How does an antibody hold a surface that is greasy in one place and charged right next door? Our site, on a DUF6894 domain-containing protein from an unclassified Mesorhizobium, combines a tryptophan-bearing helix, a polar strand and an acidic loop. A binder has to cover the nonpolar parts while compensating the polar groups for the water they lose.

Here is the target: MPRYFFDINANGRHTADEIGVNLNSPDDVRHAVSWTLTAIAMEAKQPGPRSYIASVRDEFGDVVYTATLTFTDTFDEARRLP

And here is our starting antibody Fv: VH: QVQLQESGPGLVKPSETLSLTCTVSGFSVSDYDLHWVRQAPGKGLEWLGVIYSDGSTDYNTPFTSRLTISVDTSKNQFSLKLSSVTAADTAVYYCARLLHHALDHWGQGTLVTVSS VL: EIVLTQSPDFQSVTPKEKVTITCRASQSVGLNLHWYQQKPDQSPKLLIKHISLELSGIPSRFSGSGSGTDFTLTINSLEAEDAATYYCQQNKDGISTFGQGTKLEIK

This is the structural model for those sequences.
């Protein structure tokens, strides 16, 4: 079963995966990345803009997939002045 | 390549302070959340606490008055101090690294016996 | 505090059988539920993270499932080397708790 390593950059903090996960297909890679990023984002405590970037490496060290999860917000300027 | 290794005295007298150091290699202590977990002989795993990458800490409730976890970034180490120990603190002590909410690398553990 | 309760505490099992270990959380842990294997005189080893993500180097006979408060570790065809103690763990909000453990022995 092919082995993939999920390196995550969470708001500038980079963490590397040295163990990896076993995944059988490109669709499985996409699902596992989405699952992992969602889990990380659910535990975020800070309000405001957030960015989570996953870089998936194969066994040869090549990045074969990337995904980004972002949260951005704005306030309507007209509504701030009632 | 990622390694964690506990070190410290294996025997501590009652009422004294248990002091352990975890030396890490293959990563920086400043980049990860770092945990201490213990296991009394024949018992399950008991979480003690965490030092976060920003230097803040959280401790398991029974230990809040006795436990200190600290980091030394220049030596790439983090440490545990448990004061006022009793025989109930006899356990194997593990350090572990958190990656994406799971403890992905563990030290081999060190037995600390509290005995007069 | 989130309490994790495993069942059973102990099970004597025959090779090739399907083994199911459950973990119940006192409140929802979202996706933050993980499984560890500990063999005698060894450190715990991460098996499954985030309920169902299977780590590299772990035999495919191990799988995880569940949601909310009810979670399951399954060994689909037990092997003799699987004799160990299994722990669930949650790490919601940085505060960890472990289940009390499930010990599997081979008949």
């Amino acid at each position: 079963m092919p082995r993939y390593f999920f390196d995550i950059n969470a708001n500038g903090r980079h963490t590397a995966d040295e163990i990896g996960v076993n995944l059988n297909s490109p669709d499985d890679v996409r699902h596992a990345v989405s699952w992992t990023l969602t889990a990380i984002a659910m535990e975020a405590k800070q309000p405001g803009p957030r960015s989570y970037i996953a870089s998936v490496r194969d066994e040869f060290g090549d990045v074969v997939y990337t995904a980004t999860l972002t949260f951005t917000d704005t306030f309507d300027e007209a509504r701030r002045l009632p | 390549q990622v390694q964690l290794q506990e070190s410290g005295p294996g025997l501590v007298k009652p009422s004294e302070t248990l002091s352990l150091t975890c030396t890490v290699s293959g990563f920086s202590v400043s980049d990860y959340d770092l945990h201490w977990v213990r296991q009394a002989p024949g018992k399950g795993l008991e979480w003690l606490g965490v030092i976060y990458s920003d230097g803040s800490t959280d401790y398991n409730t029974p230990f809040t008055s006795r436990l200190t976890i600290s980091v030394d970034t220049s030596k790439n180490q983090f440490s545990l101090k448990l004061s006022s120990v009793t025989a109930a603190d006899t356990a194997v002590y593990y350090c572990a690294r958190l990656l994406h909410h799971a403890l992905d690398h563990w030290g081999q553990g060190t037995l600390v016996t509290v005995s007069s | 505090e989130i309490v994790l309760t495993q069942s059973p505490d102990f099970q004597s099992v025959t090779p090739k059988e399907k083994v199911t270990i459950t973990c119940r959380a006192s409140q929802s842990v979202g996706l933050n539920l993980h499984w560890y294997q500990q063999k005698p005189d060894q450190s715990p080893k991460l098996l499954i993270k985030h309920i169902s993500l299977e780590l590299s180097g772990i035999p495919s006979r191990f799988s995880g499932s569940g949601s909310g408060t009810d979670f399951t570790l399954t060994i689909n065809s037990l092997e003799a080397e699987d004799a160990a103690t299994y722990y669930c763990q949650q790490n919601k909000d940085g505060i960890s708790t472990f289940g009390q453990g499930t010990k599997l022995e081979i008949k």

All the structures and outcomes that follow are computed predictions, not experimental results. Numbering runs sequentially along each chain, and each variant is compared with the baseline, the best design so far.

## Heavy-chain Tyr32→Ile

Under Tyr32→Ile, predicted affinity goes down. The tyrosine, in CDR-H1, rests against the target's Thr15 and hydrogen-bonds to its Ala16 backbone. Isoleucine cannot be placed with confidence, but it has no hydroxyl, so losing that bond is a plausible cost. We keep tyrosine.

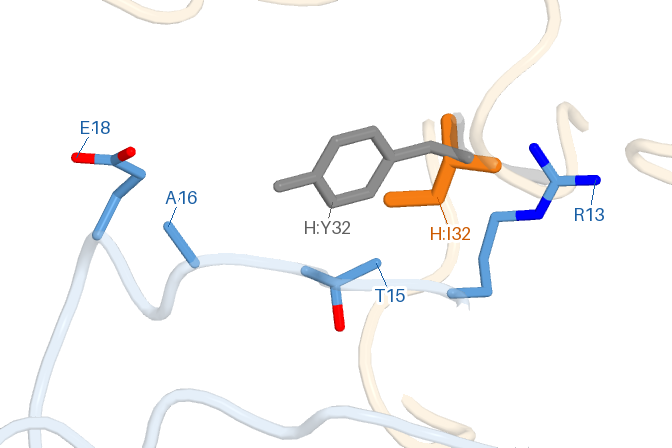
Heavy-chain Tyr32→Ile, with the old side chain gray, the new one orange, and target Arg13, Thr15, Ala16 and Glu18 blue. Only one of the repeated predictions is pictured each time, with dashes for its possible hydrogen bonds; some don't hold up in repeat predictions, and the text doesn't count them.

## Light-chain Glu54→Gln

Let's talk about Glu54→Gln. It greatly helps predicted binding and becomes our baseline. This CDR-L2 residue already pairs backbone to backbone with target Asn22. Glutamine keeps that pairing and adds a hydrogen bond to Asn22, while light-chain Ser56 trades its bond with Asn22 for the target's Ile19 backbone. An amide can donate hydrogen bonds where a carboxylate cannot, and shedding charge near an acidic loop may also help.

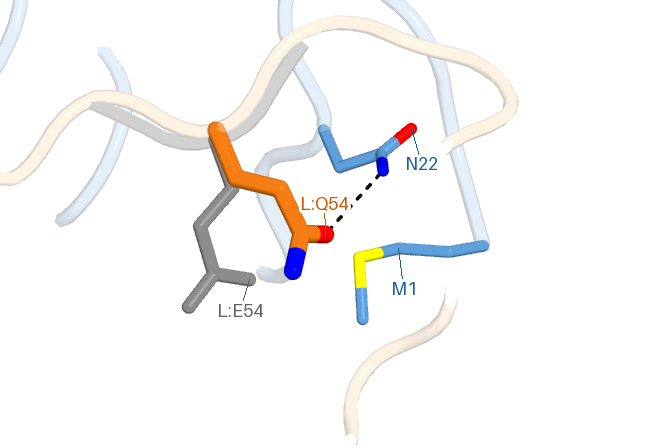
Light-chain Glu54→Gln beside target Met1 and Asn22.

## Heavy-chain Arg97→Thr

The predicted consequence of Arg97→Thr is much weaker binding. Arginine, in CDR-H3, forms a salt bridge with target Glu18, whereas the short, neutral threonine makes no lasting contact. Heavy-chain Tyr32 also loses its bond to target Ala16. New contacts with the target's Glu43 and Lys45 apparently cannot compensate.

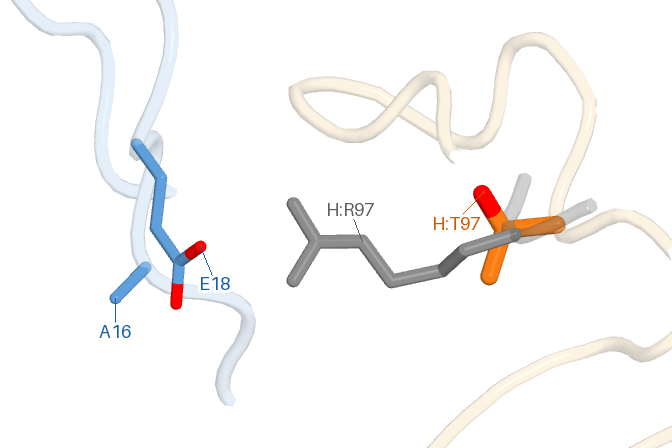
Heavy-chain Arg97→Thr near target Ala16 and Glu18.

## Heavy-chain Asp104→Phe

Once Asp104→Phe is in place, the modelled antibody binds far more loosely. You might expect otherwise, since this CDR-H3 swap removes a negative charge near target Glu18 and lays a ring on its Ile19. But heavy-chain Val2, Tyr32 and Leu99 all lose contacts with the acidic loop, suggesting that the swap unsettles its surroundings.

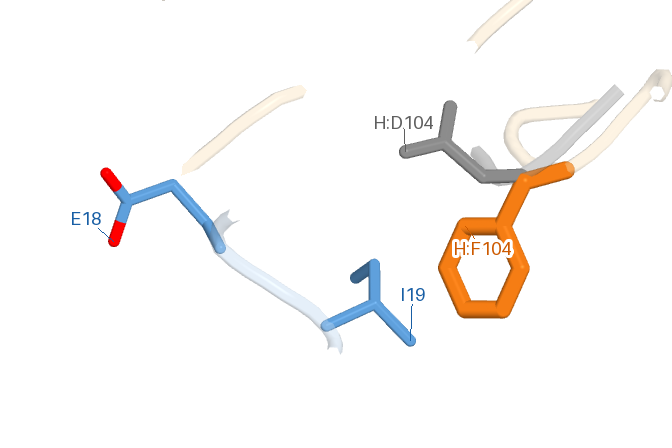
Heavy-chain Asp104→Phe with target Glu18 and Ile19.

## Light-chain Ser52→Ile

Against the baseline, Ser52→Ile likely wins on predicted binding, and we carry it forward. Serine in CDR-L2 only grazes target Trp35, while isoleucine settles against it. A larger nonpolar side chain presumably covers the indole ring better.

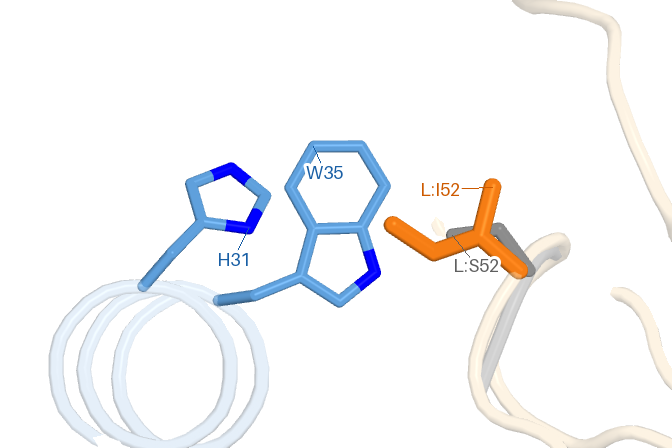
Light-chain Ser52→Ile beside target His31 and Trp35.

## Heavy-chain Leu99→Asn

Versus the baseline, Leu99→Asn is predicted to bind about equally well. Leucine in CDR-H3 leans on target Ala16 and Asp17; asparagine instead hydrogen-bonds to that alanine's backbone. The trade seems roughly even, and a tie leaves our baseline unchanged.

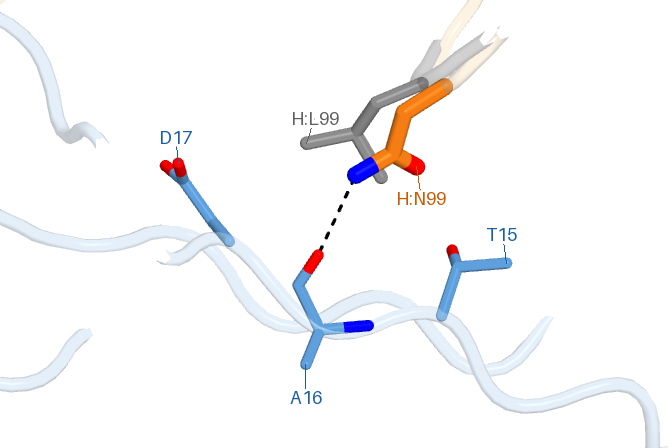
Heavy-chain Leu99→Asn with target Thr15, Ala16 and Asp17.

## Heavy-chain Asp104→Glu

Under Asp104→Glu, computed affinity holds steady. Aspartate touches target Ile19 and sits near its Glu18, while glutamate puts the same charge near its Asp17. Either acid outperforms phenylalanine, so perhaps a carboxylate here supports the shape of CDR-H3.

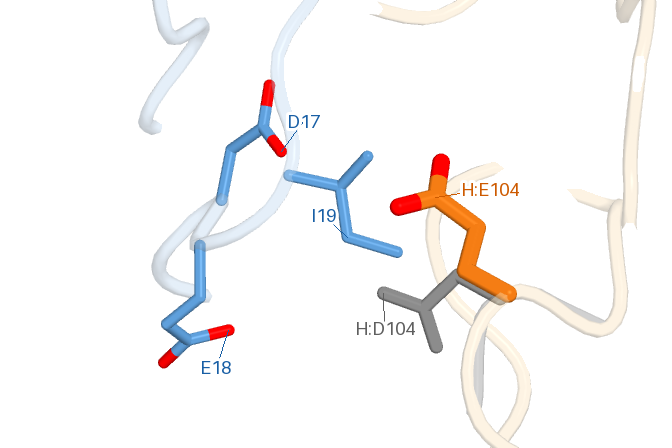
Heavy-chain Asp104→Glu near target Asp17, Glu18 and Ile19.

## Light-chain Lys49→Met

Now consider Lys49→Met. It hurts predicted binding. This framework lysine just brushes target Asp17 and Val21, and methionine retains only the faint touch on the valine. Heavy-chain His100 also trades its bond to target Thr15 for the target's Phe6 backbone. Methionine is similar in size but neutral, so positive charge near the acidic loop may matter.

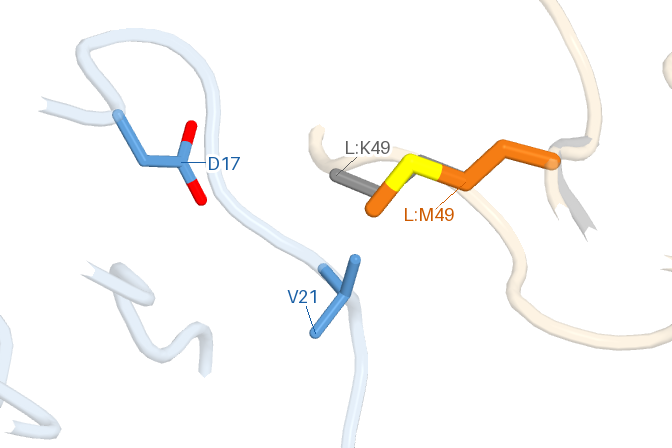
Light-chain Lys49→Met beside target Asp17 and Val21.

## Light-chain Lys49→Val

The consequence of Lys49→Val is weakened binding in the model. Lysine's glancing contacts disappear, and heavy-chain Leu99 and His100 lose their hold on target Ala16 and Ile40, respectively. Both neutral replacements fall short, which fits the charge explanation, and lysine stays.

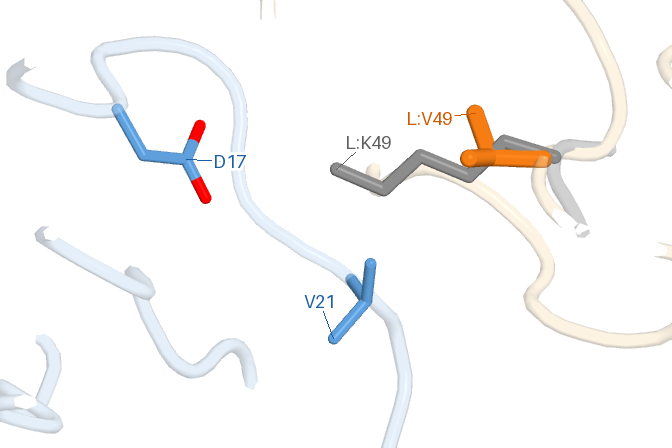
Light-chain Lys49→Val beside target Asp17 and Val21.

## Light-chain Ile52→Tyr

With Ile52→Tyr in place, the antibody is expected to bind much as before. Both side chains lie against target Trp35. Covering that ring seems to be what counts, with no evident bonus for aromaticity, so isoleucine remains.

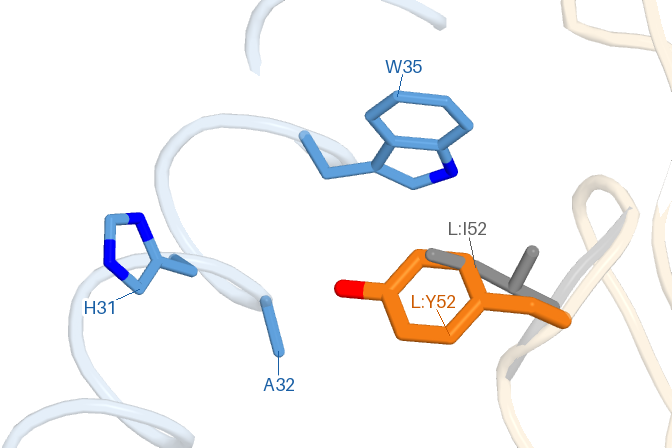
Light-chain Ile52→Tyr with target His31, Ala32 and Trp35.

## Light-chain Leu31→Ile

Against the baseline, Leu31→Ile likely ties on modelled binding. From CDR-L1, both isomers reach target Trp35 and Ala39, but only leucine reaches its Met42. That contact may be dispensable, or offset as heavy-chain His101 meets target Ala39.

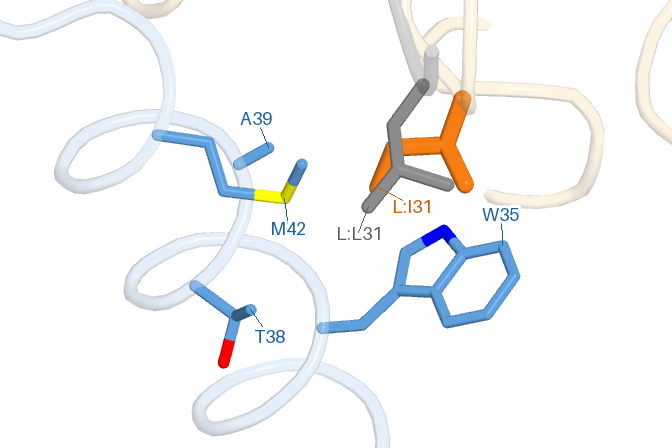
Light-chain Leu31→Ile near target Trp35, Thr38, Ala39 and Met42.

## Heavy-chain Asp31→Trp

Versus the baseline, Asp31→Trp is probably an equally good binder, by prediction. This CDR-H1 residue hydrogen-bonds to target Arg13 through its backbone, before and after, which may explain why so drastic a swap matters so little.

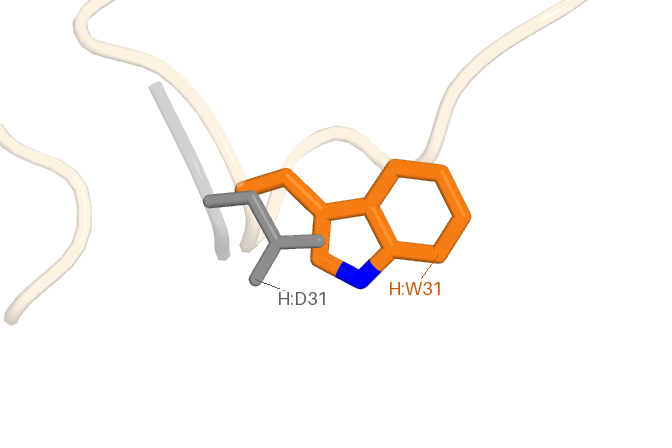
Heavy-chain Asp31→Trp, with no target residue near enough to draw.

## Heavy-chain Ser53→Pro

Under Ser53→Pro, predicted affinity stays about level. Serine in CDR-H2 hydrogen-bonds to target Arg13. Proline has no hydroxyl and rests against the arginine instead, apparently a fair exchange.

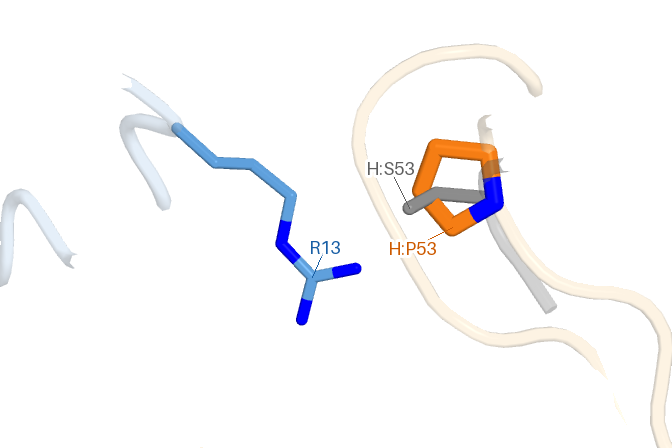
Heavy-chain Ser53→Pro beside target Arg13.

## Light-chain Asp93→Ser

Let's turn to Asp93→Ser. It leaves computed binding essentially unchanged. The swap removes a negative charge in CDR-L3 near target Glu43 and preserves the backbone hydrogen bond to it. Any repulsion there seems to cost little.

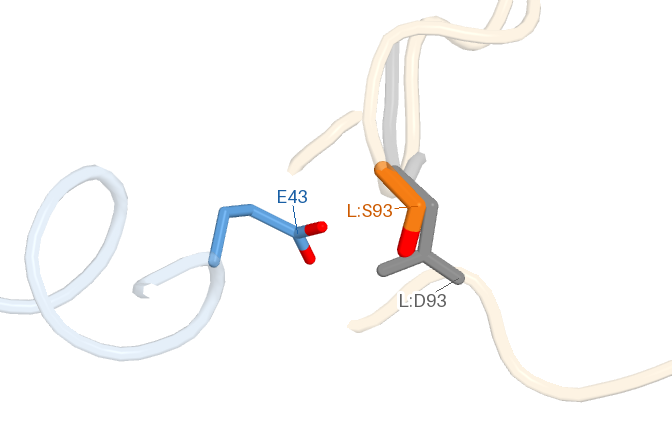
Light-chain Asp93→Ser near target Glu43.

## Light-chain Ser56→Asp

The modelled consequence of Ser56→Asp is sharply weakened binding. Serine in CDR-L2 touches target Arg3 and bonds to the target's backbone at Ile19 and Gly20. Aspartate gains a salt bridge with Arg3 and keeps the Gly20 bond, but merely presses against Ile19. The lost hydrogen bond, and extra charge beside an acidic loop, probably outweigh the bridge.

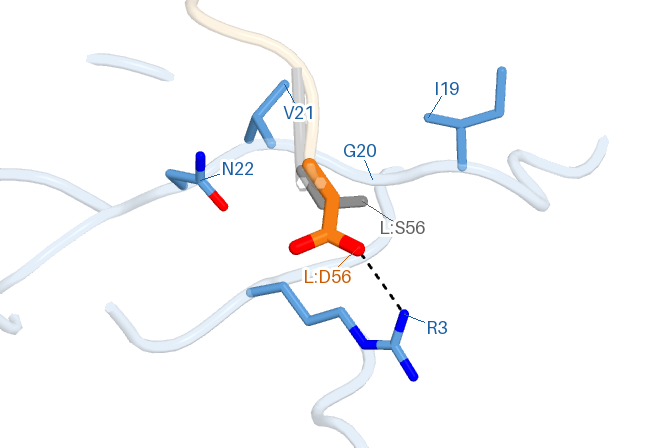
Light-chain Ser56→Asp among target Arg3, Ile19, Gly20, Val21 and Asn22.

## Heavy-chain His101→Leu

Once His101→Leu is in place, the antibody is predicted to bind more tightly, and we keep the swap. Histidine in CDR-H3 contacts target Ile40 and Glu43; leucine adds its Ala39, plausibly suiting this nonpolar patch of helix better. Light-chain Leu31, Asn32 and His50 also gain contacts along that helix.

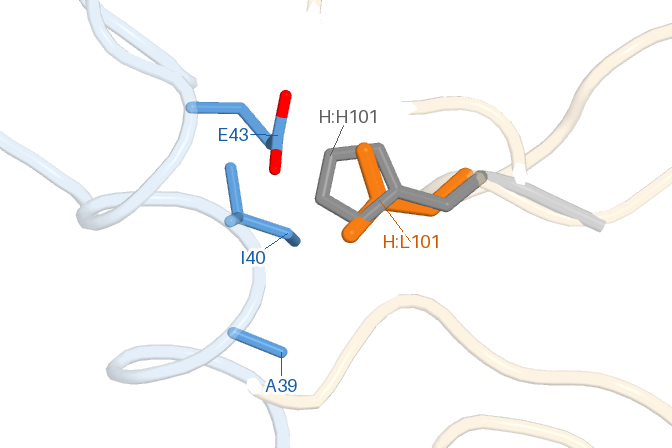
Heavy-chain His101→Leu with target Ala39, Ile40 and Glu43.

## What the target wants

The best design carries light-chain Ser52→Ile + light-chain Glu54→Gln + heavy-chain His101→Leu. Its interface is confidently modelled, and its predicted binding is far better than at the start.

Here is its sequence: VH: QVQLQESGPGLVKPSETLSLTCTVSGFSVSDYDLHWVRQAPGKGLEWLGVIYSDGSTDYNTPFTSRLTISVDTSKNQFSLKLSSVTAADTAVYYCARLLHLALDHWGQGTLVTVSS VL: EIVLTQSPDFQSVTPKEKVTITCRASQSVGLNLHWYQQKPDQSPKLLIKHIILQLSGIPSRFSGSGSGTDFTLTINSLEAEDAATYYCQQNKDGISTFGQGTKLEIK

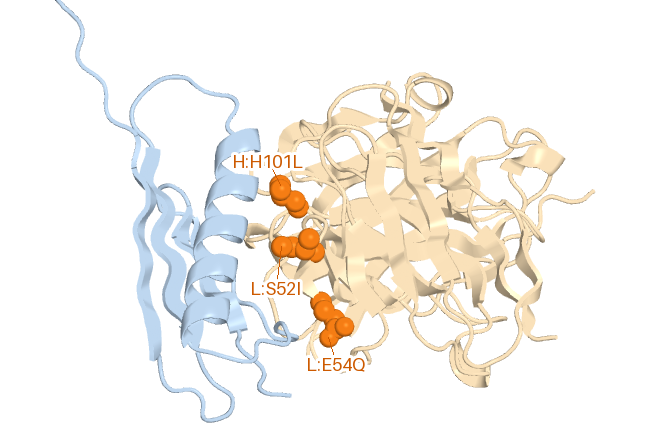
The final complex, target pale blue and binder pale orange, with side chains that differ from the start as orange spheres.

So what do the predictions favor? Against the helix, they favor nonpolar cover: leucine at heavy-chain 101, isoleucine or tyrosine at light-chain 52, and leucine or isoleucine at light-chain 31. Along the acidic loop, they favor neutral hydrogen-bond donors, namely heavy-chain Tyr32 and light-chain Gln54 and Ser56, backed by the positive charges of heavy-chain Arg97 and light-chain Lys49. Heavy-chain 31, 53 and 99 and light-chain 93 tolerate the swaps tried.

The predictions argue against acids at light-chain 54 and 56, against removing those positive charges, and against replacing the acid at heavy-chain 104 with a bulky ring. On this target, judge a new salt bridge or a relieved repulsion by what happens to the contacts around it.